# Substitutions in a minibinder against the replication protein A 14 kDa subunit

The binder covered a surface of the human replication protein A 14 kDa subunit made up of one helix, its flanking loops and a few strand residues. Aliphatic and aromatic side chains formed the middle of this site, and charged ones, mostly acidic, lined its edges.

Target sequence: VDMMDLPRSRINAGMLAQFIDKPVCFVGRLEKIHPTGKMFILSDGEGKNGTIELMEPLDEEISGIVEVVGRVTAKATILCTSYVQFKEDSHPFDLGLYNEAVKIIHDFPQFYPLGIVQHD

The 78-residue binder met this surface with two helices.

Starting sequence: MLEEVERQLEIEEGELRRLVRFLKRAKAAGDKSANAMAAIKSAPQKTMAAMDRFSALRALKTILENEQEFRRRNGLPQ

All structures and binding outcomes here were computed, and none was measured. Each step made substitutions in the current lead, which was initially the starting design. Target residues are identified as such; all others belong to the binder.

## Step 1: Arg17Tyr, Lys41Glu and Gln45Ile

Arg17, on the first helix, formed a salt bridge with target Asp94 and touched target Leu97. On the second helix, Lys41 and Gln45 lay against target Phe111 and Tyr112, respectively. When introduced together, the substitutions had little effect on predicted binding and were not kept.

Tyr17 and Glu41 preserved the packing, but the salt bridge disappeared and Ile45 only grazed target Phe111. New contacts elsewhere may have compensated.

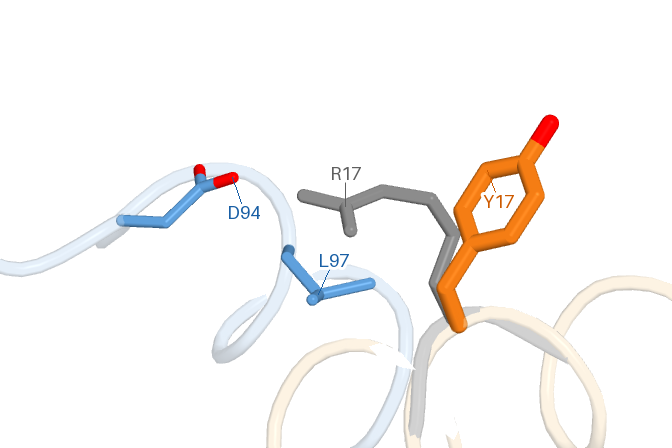
Arg17Tyr beside target Asp94 and Leu97, with the old side chain gray, the new one orange and target residues blue. Here and below, any dashes link polar atoms that lie close in one sampled model; only those that persist from model to model count as bonds in the text.

## Step 2: Arg58Ser and Ala59Gly

Arg58, on the second helix, touched target Phe86, His91 and Phe93 and hydrogen-bonded to the target loop backbone. Ala59 skimmed target Val84 and Phe86. After the substitutions, predicted affinity was about the same, and the current lead stayed.

Ser58 lost the hydrogen bonds but still met both phenylalanines, suggesting that the long arginine was dispensable.

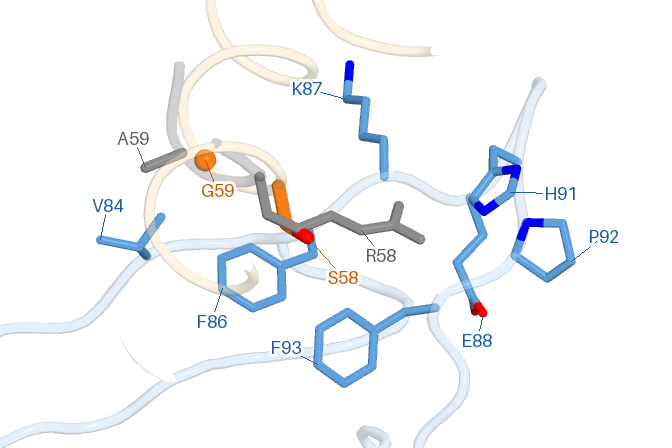
Arg58Ser and Ala59Gly with target residues including Val84, Phe86, His91 and Phe93.

## Step 3: Glu10Gln and Glu13Tyr

Both first-helix glutamates contacted target His91, and Glu13 sat near the like charge of target Asp94. The model rated the substituted interface about as strong as before, and the pair was set aside.

Gln10 scarcely reached the histidine, while Tyr13 hydrogen-bonded to target Asp94 and touched target Leu97. Arg17 lost those same two partners, so the changes may have cancelled.

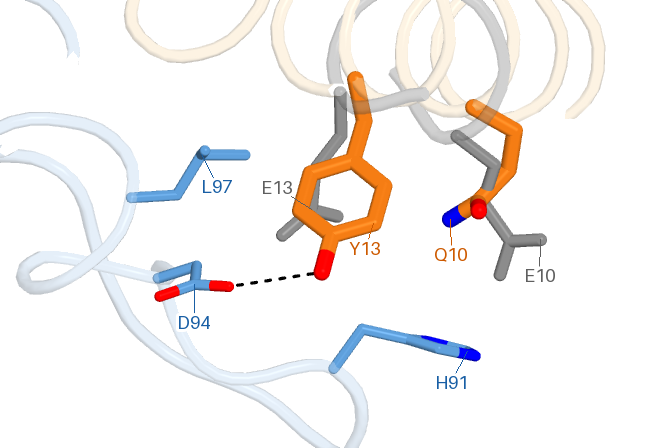
Glu13Tyr and Glu10Gln near target His91, Asp94 and Leu97.

## Step 4: Glu13Lys and Arg58Ser

Glu13 and Arg58 both hydrogen-bonded to the target loop carrying His91. In this binder, replacing them slightly improved predicted binding, and the variant became the current lead.

Lys13 rested on target Leu97 and Ser58 on target Phe86 and Phe93. Lys61 gained a salt bridge with target Asp89, while Arg17 lost its own. A positive charge near target Asp94 plausibly helped, since Ser58 had brought no gain in step 2, although Glu13Lys was not tested alone.

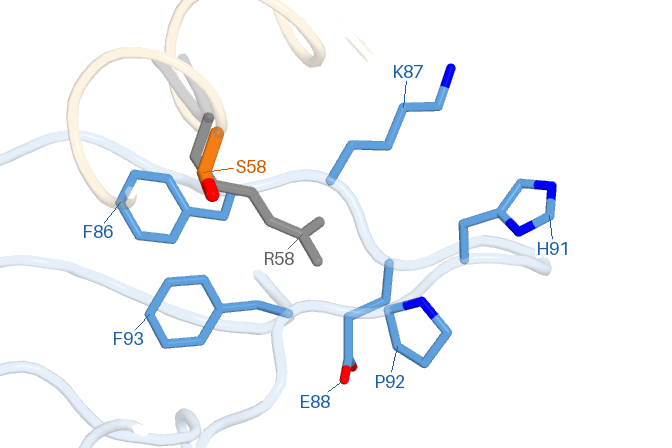
Arg58Ser with target residues including Phe86, Lys87, His91 and Phe93.

## Step 5: Pro44Ile, Asp52Gln and Ser58Ile

Along the second helix, Pro44 touched target Phe108 and Phe111, Asp52 paired with target Arg10, and Ser58 met target Phe86 and Phe93. After these substitutions, computed affinity was essentially unchanged, and none was retained.

Both isoleucines kept the aromatic contacts, and Ile44 added target Ile105. Gln52 exchanged the salt bridge for contacts with target Val1 and Asp2. Packing lost at Met48 and Met51 may have offset any gain.

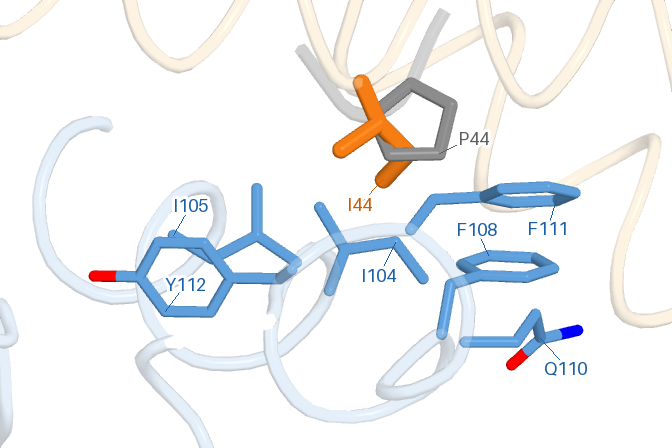
Pro44Ile with target residues including Ile105, Phe108 and Phe111.

## Step 6: Asp52Trp and Ser55Lys

Asp52 formed a salt bridge with target Arg10, and Ser55, a turn away, hydrogen-bonded to target Glu67. The model indicated that the substitutions greatly weakened the interface, and they were rejected.

Trp52 touched only target Val1, while Lys55 paired with target Glu67 and met target Phe86. Losing the original salt bridge had been tolerated in step 5, so added bulk in this polar patch was a likelier cause.

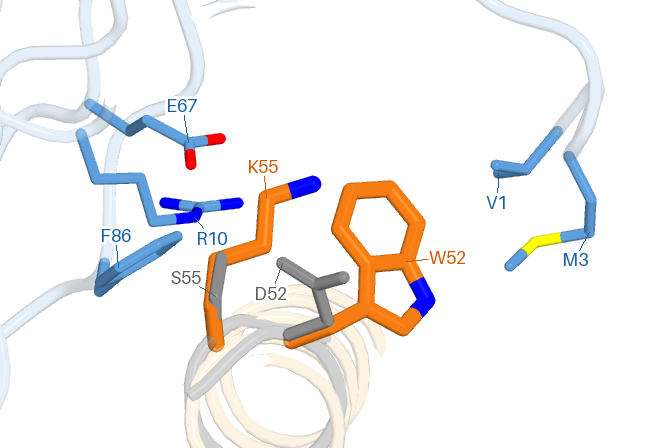
Ser55Lys and Asp52Trp near target Val1, Met3, Arg10, Glu67 and Phe86.

## Step 7: Thr47Tyr, Phe54Lys and Thr62Gln

These second-helix residues contacted target Ile105, Phe93 and Lys87, respectively. Once introduced, the substitutions made little difference to predicted binding and were dropped.

The binder shifted on the target. Tyr47 met target Tyr98 and Ala101, Lys54 met target Phe86, and Gln62 made only marginal contact. The shift obscured each residue's contribution.

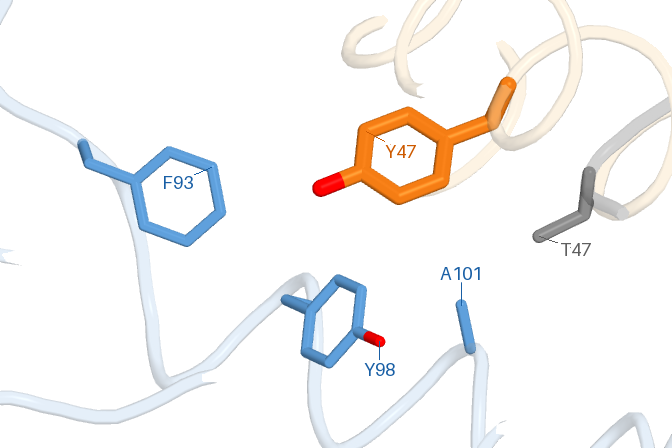
Thr47Tyr near target Phe93, Tyr98 and Ala101, with the old binder laid onto the new pose.

## Step 8: Leu23Tyr, Pro44Trp and Ser58Met

Leu23, on the first helix, covered target Ile104 and Phe108, while Pro44 and Ser58 each touched a pair of target phenylalanines. After the substitutions, expected affinity was similar, and the current lead stood.

Tyr23 hydrogen-bonded to target Asp107, Trp44 spread from target Ile104 to Tyr112, and Met58 kept the serine's partners. Leu16 and Val20 both left target Ala101, suggesting that the larger residues redistributed packing without improving it.

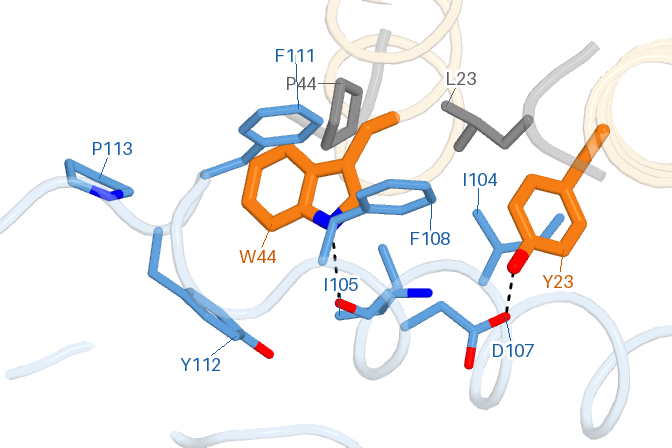
Pro44Trp and Leu23Tyr with target residues including Ile105, Asp107, Phe108 and Phe111.

## Step 9: Leu16Phe, Met51Ile and Glu65Tyr

At the centre of the site, Leu16 touched target Leu97 and Ala101, and Met51 reached target Arg10, Tyr98, Ala101, Val102 and Ile105. Glu65 lay near target Asp89. According to the model, the substitutions severely weakened the interface, so they were discarded.

Ile51 lost target Val102 and Ile105, Phe16 added target Tyr98, and Tyr65 met target Lys87. A branched isoleucine and a rigid ring may have fitted the centre less well than flexible methionine and leucine, but their effects were not separated.

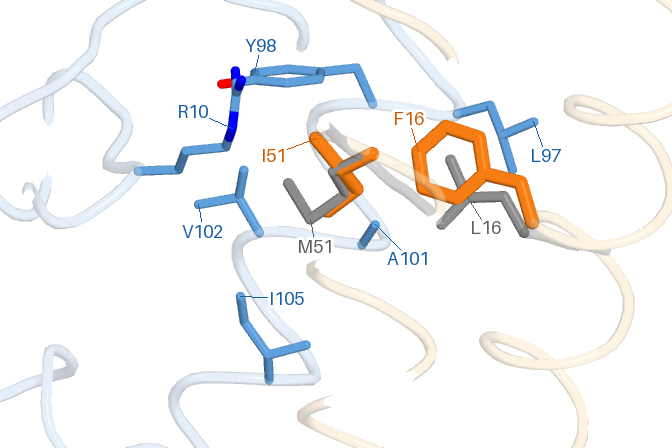
Met51Ile and Leu16Phe near target Arg10, Leu97, Tyr98, Ala101, Val102 and Ile105.

## Step 10: Glu6Arg, Met48Val and Glu65Met

Glu6 and Glu65, one on each helix, both lay near the negative charge of target Asp89. Met48 touched target Ile105 and Tyr112. Introduced together, the substitutions improved predicted binding, and this design became the current lead.

Arg6 formed a salt bridge with target Asp89, Met65 lay against target Lys87 and Asp89, and Val48 kept both partners. Arg17 also regained its salt bridge. Relief of charge repulsion was a plausible reason, though no single substitution could be credited.

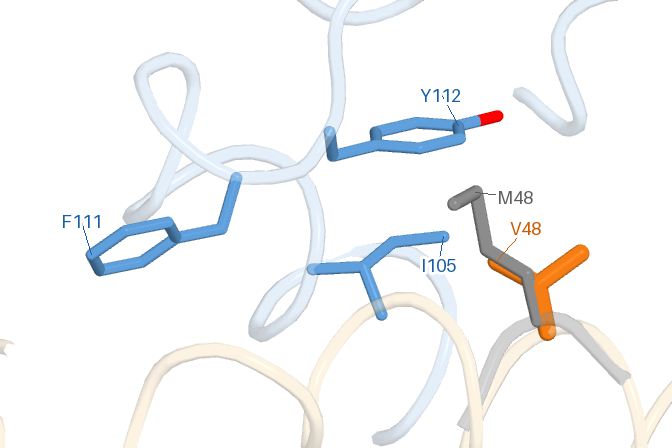
Met48Val beside target Ile105, Phe111 and Tyr112.

## Step 11: Arg17Phe, Thr47Met and Thr62Glu

Arg17 paired with target Asp94, Thr47 touched target Ile105, and Thr62 hydrogen-bonded to the backbone of target Gln85 and Lys87. After the substitutions, predicted affinity was far lower, and they were not kept.

Phe17 lost the salt bridge and Glu62 the hydrogen bonds, while Met47 added target Ala101 and Ile104. Similar losses had been tolerated in steps 1 and 7, so the cost may have come from their combination or from a new negative charge beside the target's acidic loop.

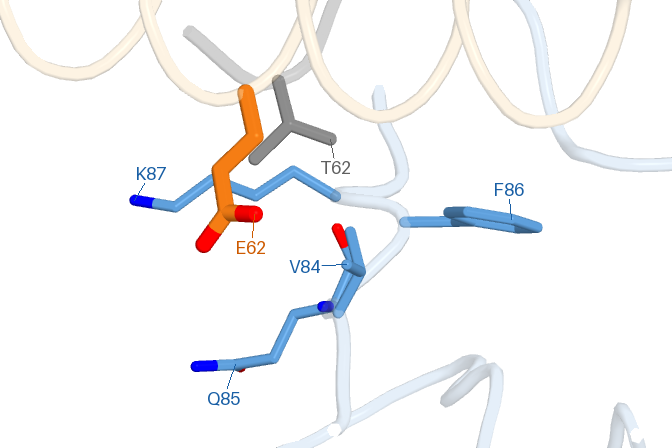
Thr62Glu beside target Val84, Gln85, Phe86 and Lys87.

## Step 12: Glu10Arg and Asn66Glu

Glu10 had no persistent target contact, and Asn66, late in the second helix, hydrogen-bonded to target Lys87. In the model, the substitutions left interface strength much as it was, and neither was adopted.

Arg10 found no stable partner, and Glu66 only brushed the lysine, apparently gaining little from its complementary charge.

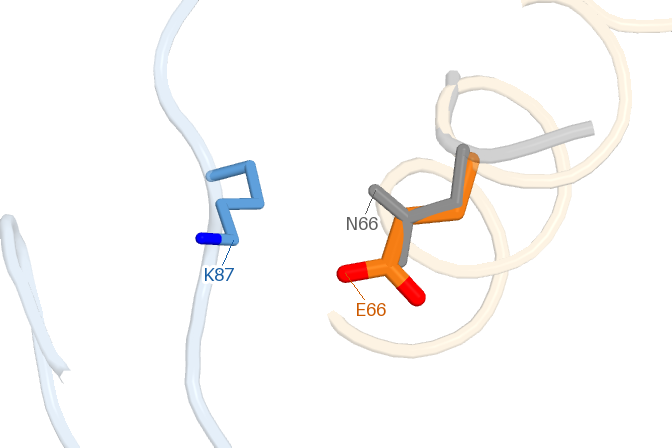
Asn66Glu beside target Lys87.

## Step 13: Pro44Val, Phe54Ile and Asn66Asp

Pro44 touched target Phe108 and Phe111, Phe54 lay on target Phe93, and Asn66 hydrogen-bonded to target Lys87. When placed in this binder, the substitutions improved predicted binding, and all three entered the current lead.

Val44 added target Ile105, Ile54 kept its aromatic partner, and Asp66 formed the salt bridge with the lysine that glutamate had not. That pairing may have helped, as may removing a helical proline, although other replacements of Pro44 had brought no net gain.

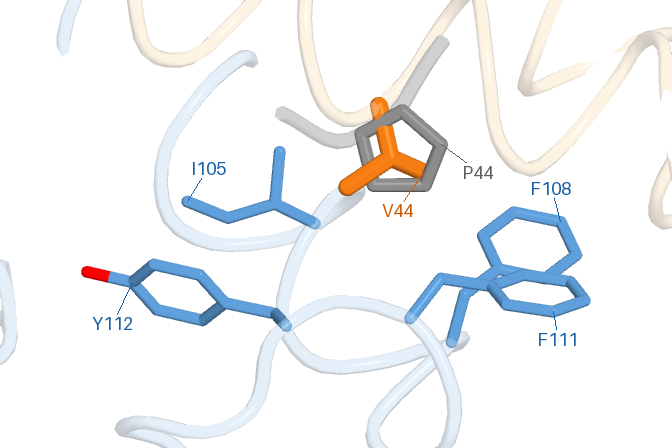
Pro44Val beside target Ile105, Phe108, Phe111 and Tyr112.

## Step 14: Glu10Arg, Arg25Lys and Ser58Ala

Glu10 grazed target His91, Arg25 had no lasting target contact, and Ser58 touched target Phe86. After the substitutions, modelled affinity hardly moved, and the current lead remained.

Arg10 and Lys25 did not engage the target, while Ala58 met target Phe86 and Phe93. The serine hydroxyl therefore appeared unnecessary.

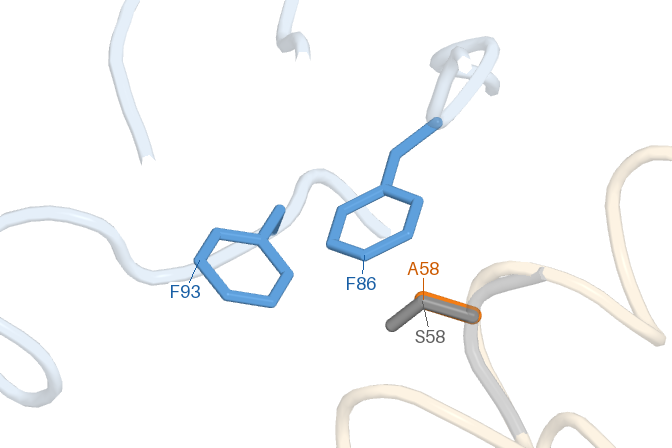
Ser58Ala beside target Phe86 and Phe93.

## Step 15: Leu23Trp, Lys24Tyr and Met37Trp

Leu23 covered target Ile104 and Phe108, Lys24 paired with target Glu100, and Met37 touched target Phe111. The model predicted that the substitutions weakened the interface, and they were rejected.

Trp23 added target Asp107 and Trp37 added target Gln110, but Tyr24 replaced a salt bridge with a hydrogen bond. Lys27 also lost its salt bridge to target Asp107, perhaps displaced by Trp23. The two lost charge pairs probably outweighed the extra packing.

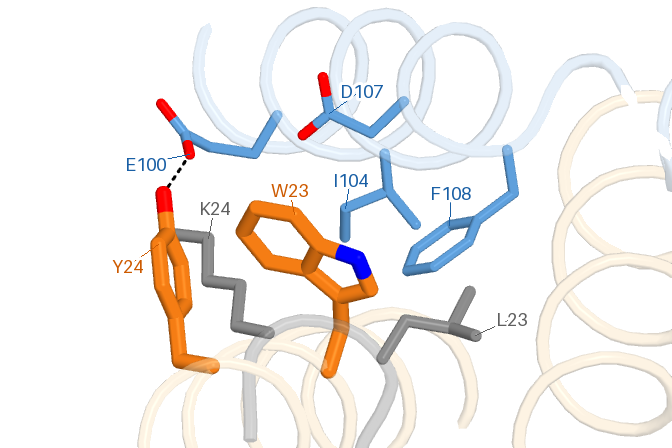
Leu23Trp and Lys24Tyr near target Glu100, Ile104, Asp107 and Phe108.

## Step 16: Arg6Lys, Ser58Gln and Ala59Arg

Arg6 paired with target Asp89 and touched target His91, Ser58 met target Phe86, and Ala59 skimmed the same strand. Introducing the substitutions had no clear effect on predicted binding, and they were not carried forward.

Lys6 preserved the salt bridge, Gln58 added target Phe93, and Arg59 paired with target Glu67. Packing lost at Met65 and Asp66 may have balanced these additions.

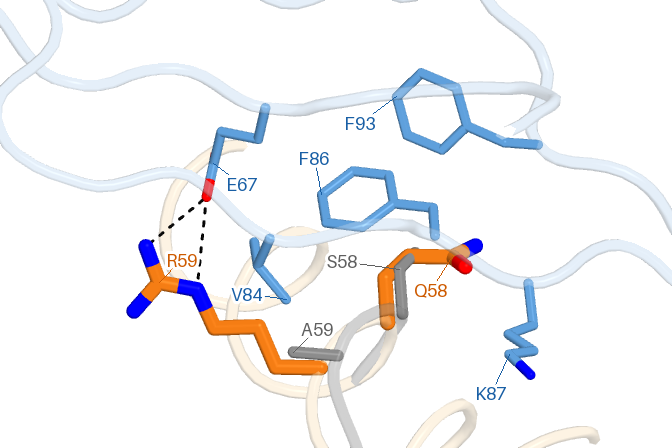
Ser58Gln and Ala59Arg near target Glu67, Val84, Phe86, Lys87 and Phe93.

## The design with Glu6Arg, Glu13Lys, Pro44Val, Met48Val, Phe54Ile, Arg58Ser, Glu65Met and Asn66Asp

The best design combined the substitutions of steps 4, 10 and 13. Its predicted binding was far better than that of the starting design, and its interface was modelled with confidence.

Final sequence: MLEEVRRQLEIEKGELRRLVRFLKRAKAAGDKSANAMAAIKSAVQKTVAAMDRISALSALKTILMDEQEFRRRNGLPQ

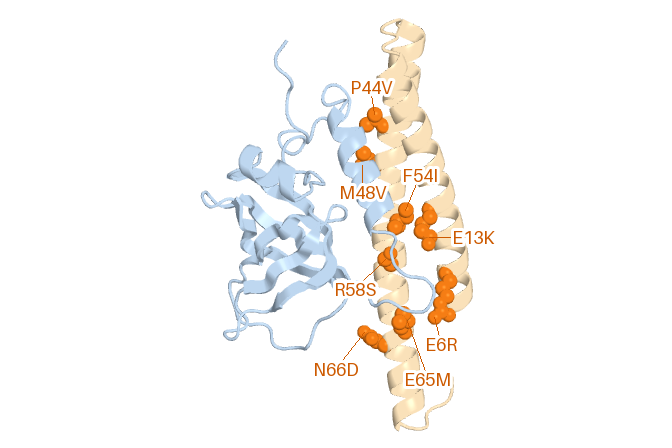
The final complex, with the target pale blue, the binder pale orange and side chains that differ from the start as orange spheres.

## What the predictions favored

The favored interface covered the target helix and target Phe108, Phe111 and Tyr112 with mostly aliphatic side chains of moderate size: Leu16, Val20, Leu23, Met37, Ile40, Val44, Thr47, Val48 and Met51. Ile54 extended this packing to target Phe93.

Along the edge, the predictions favored complementary charges. Arg6 and Lys61 paired with target Asp89, and Arg17, Lys24 and Lys27 with target Asp94, Glu100 and Asp107, respectively. Asp52 and Asp66 faced target Arg10 and Lys87, while the small polar Ser55 and Thr62 supplied hydrogen bonds. Binder positions 10 and 58 tolerated varied side chains.

The predictions argued against glutamate near the target's acidic loop, at binder positions 6, 13, 62 and 65. They also disfavored enlarging positions 52 and 55 together, combining Phe16 with Ile51, and placing large aromatics at 23, 24 and 37 at once. Each preference was inferred from grouped substitutions, and extra contacts alone did not reliably improve predicted binding.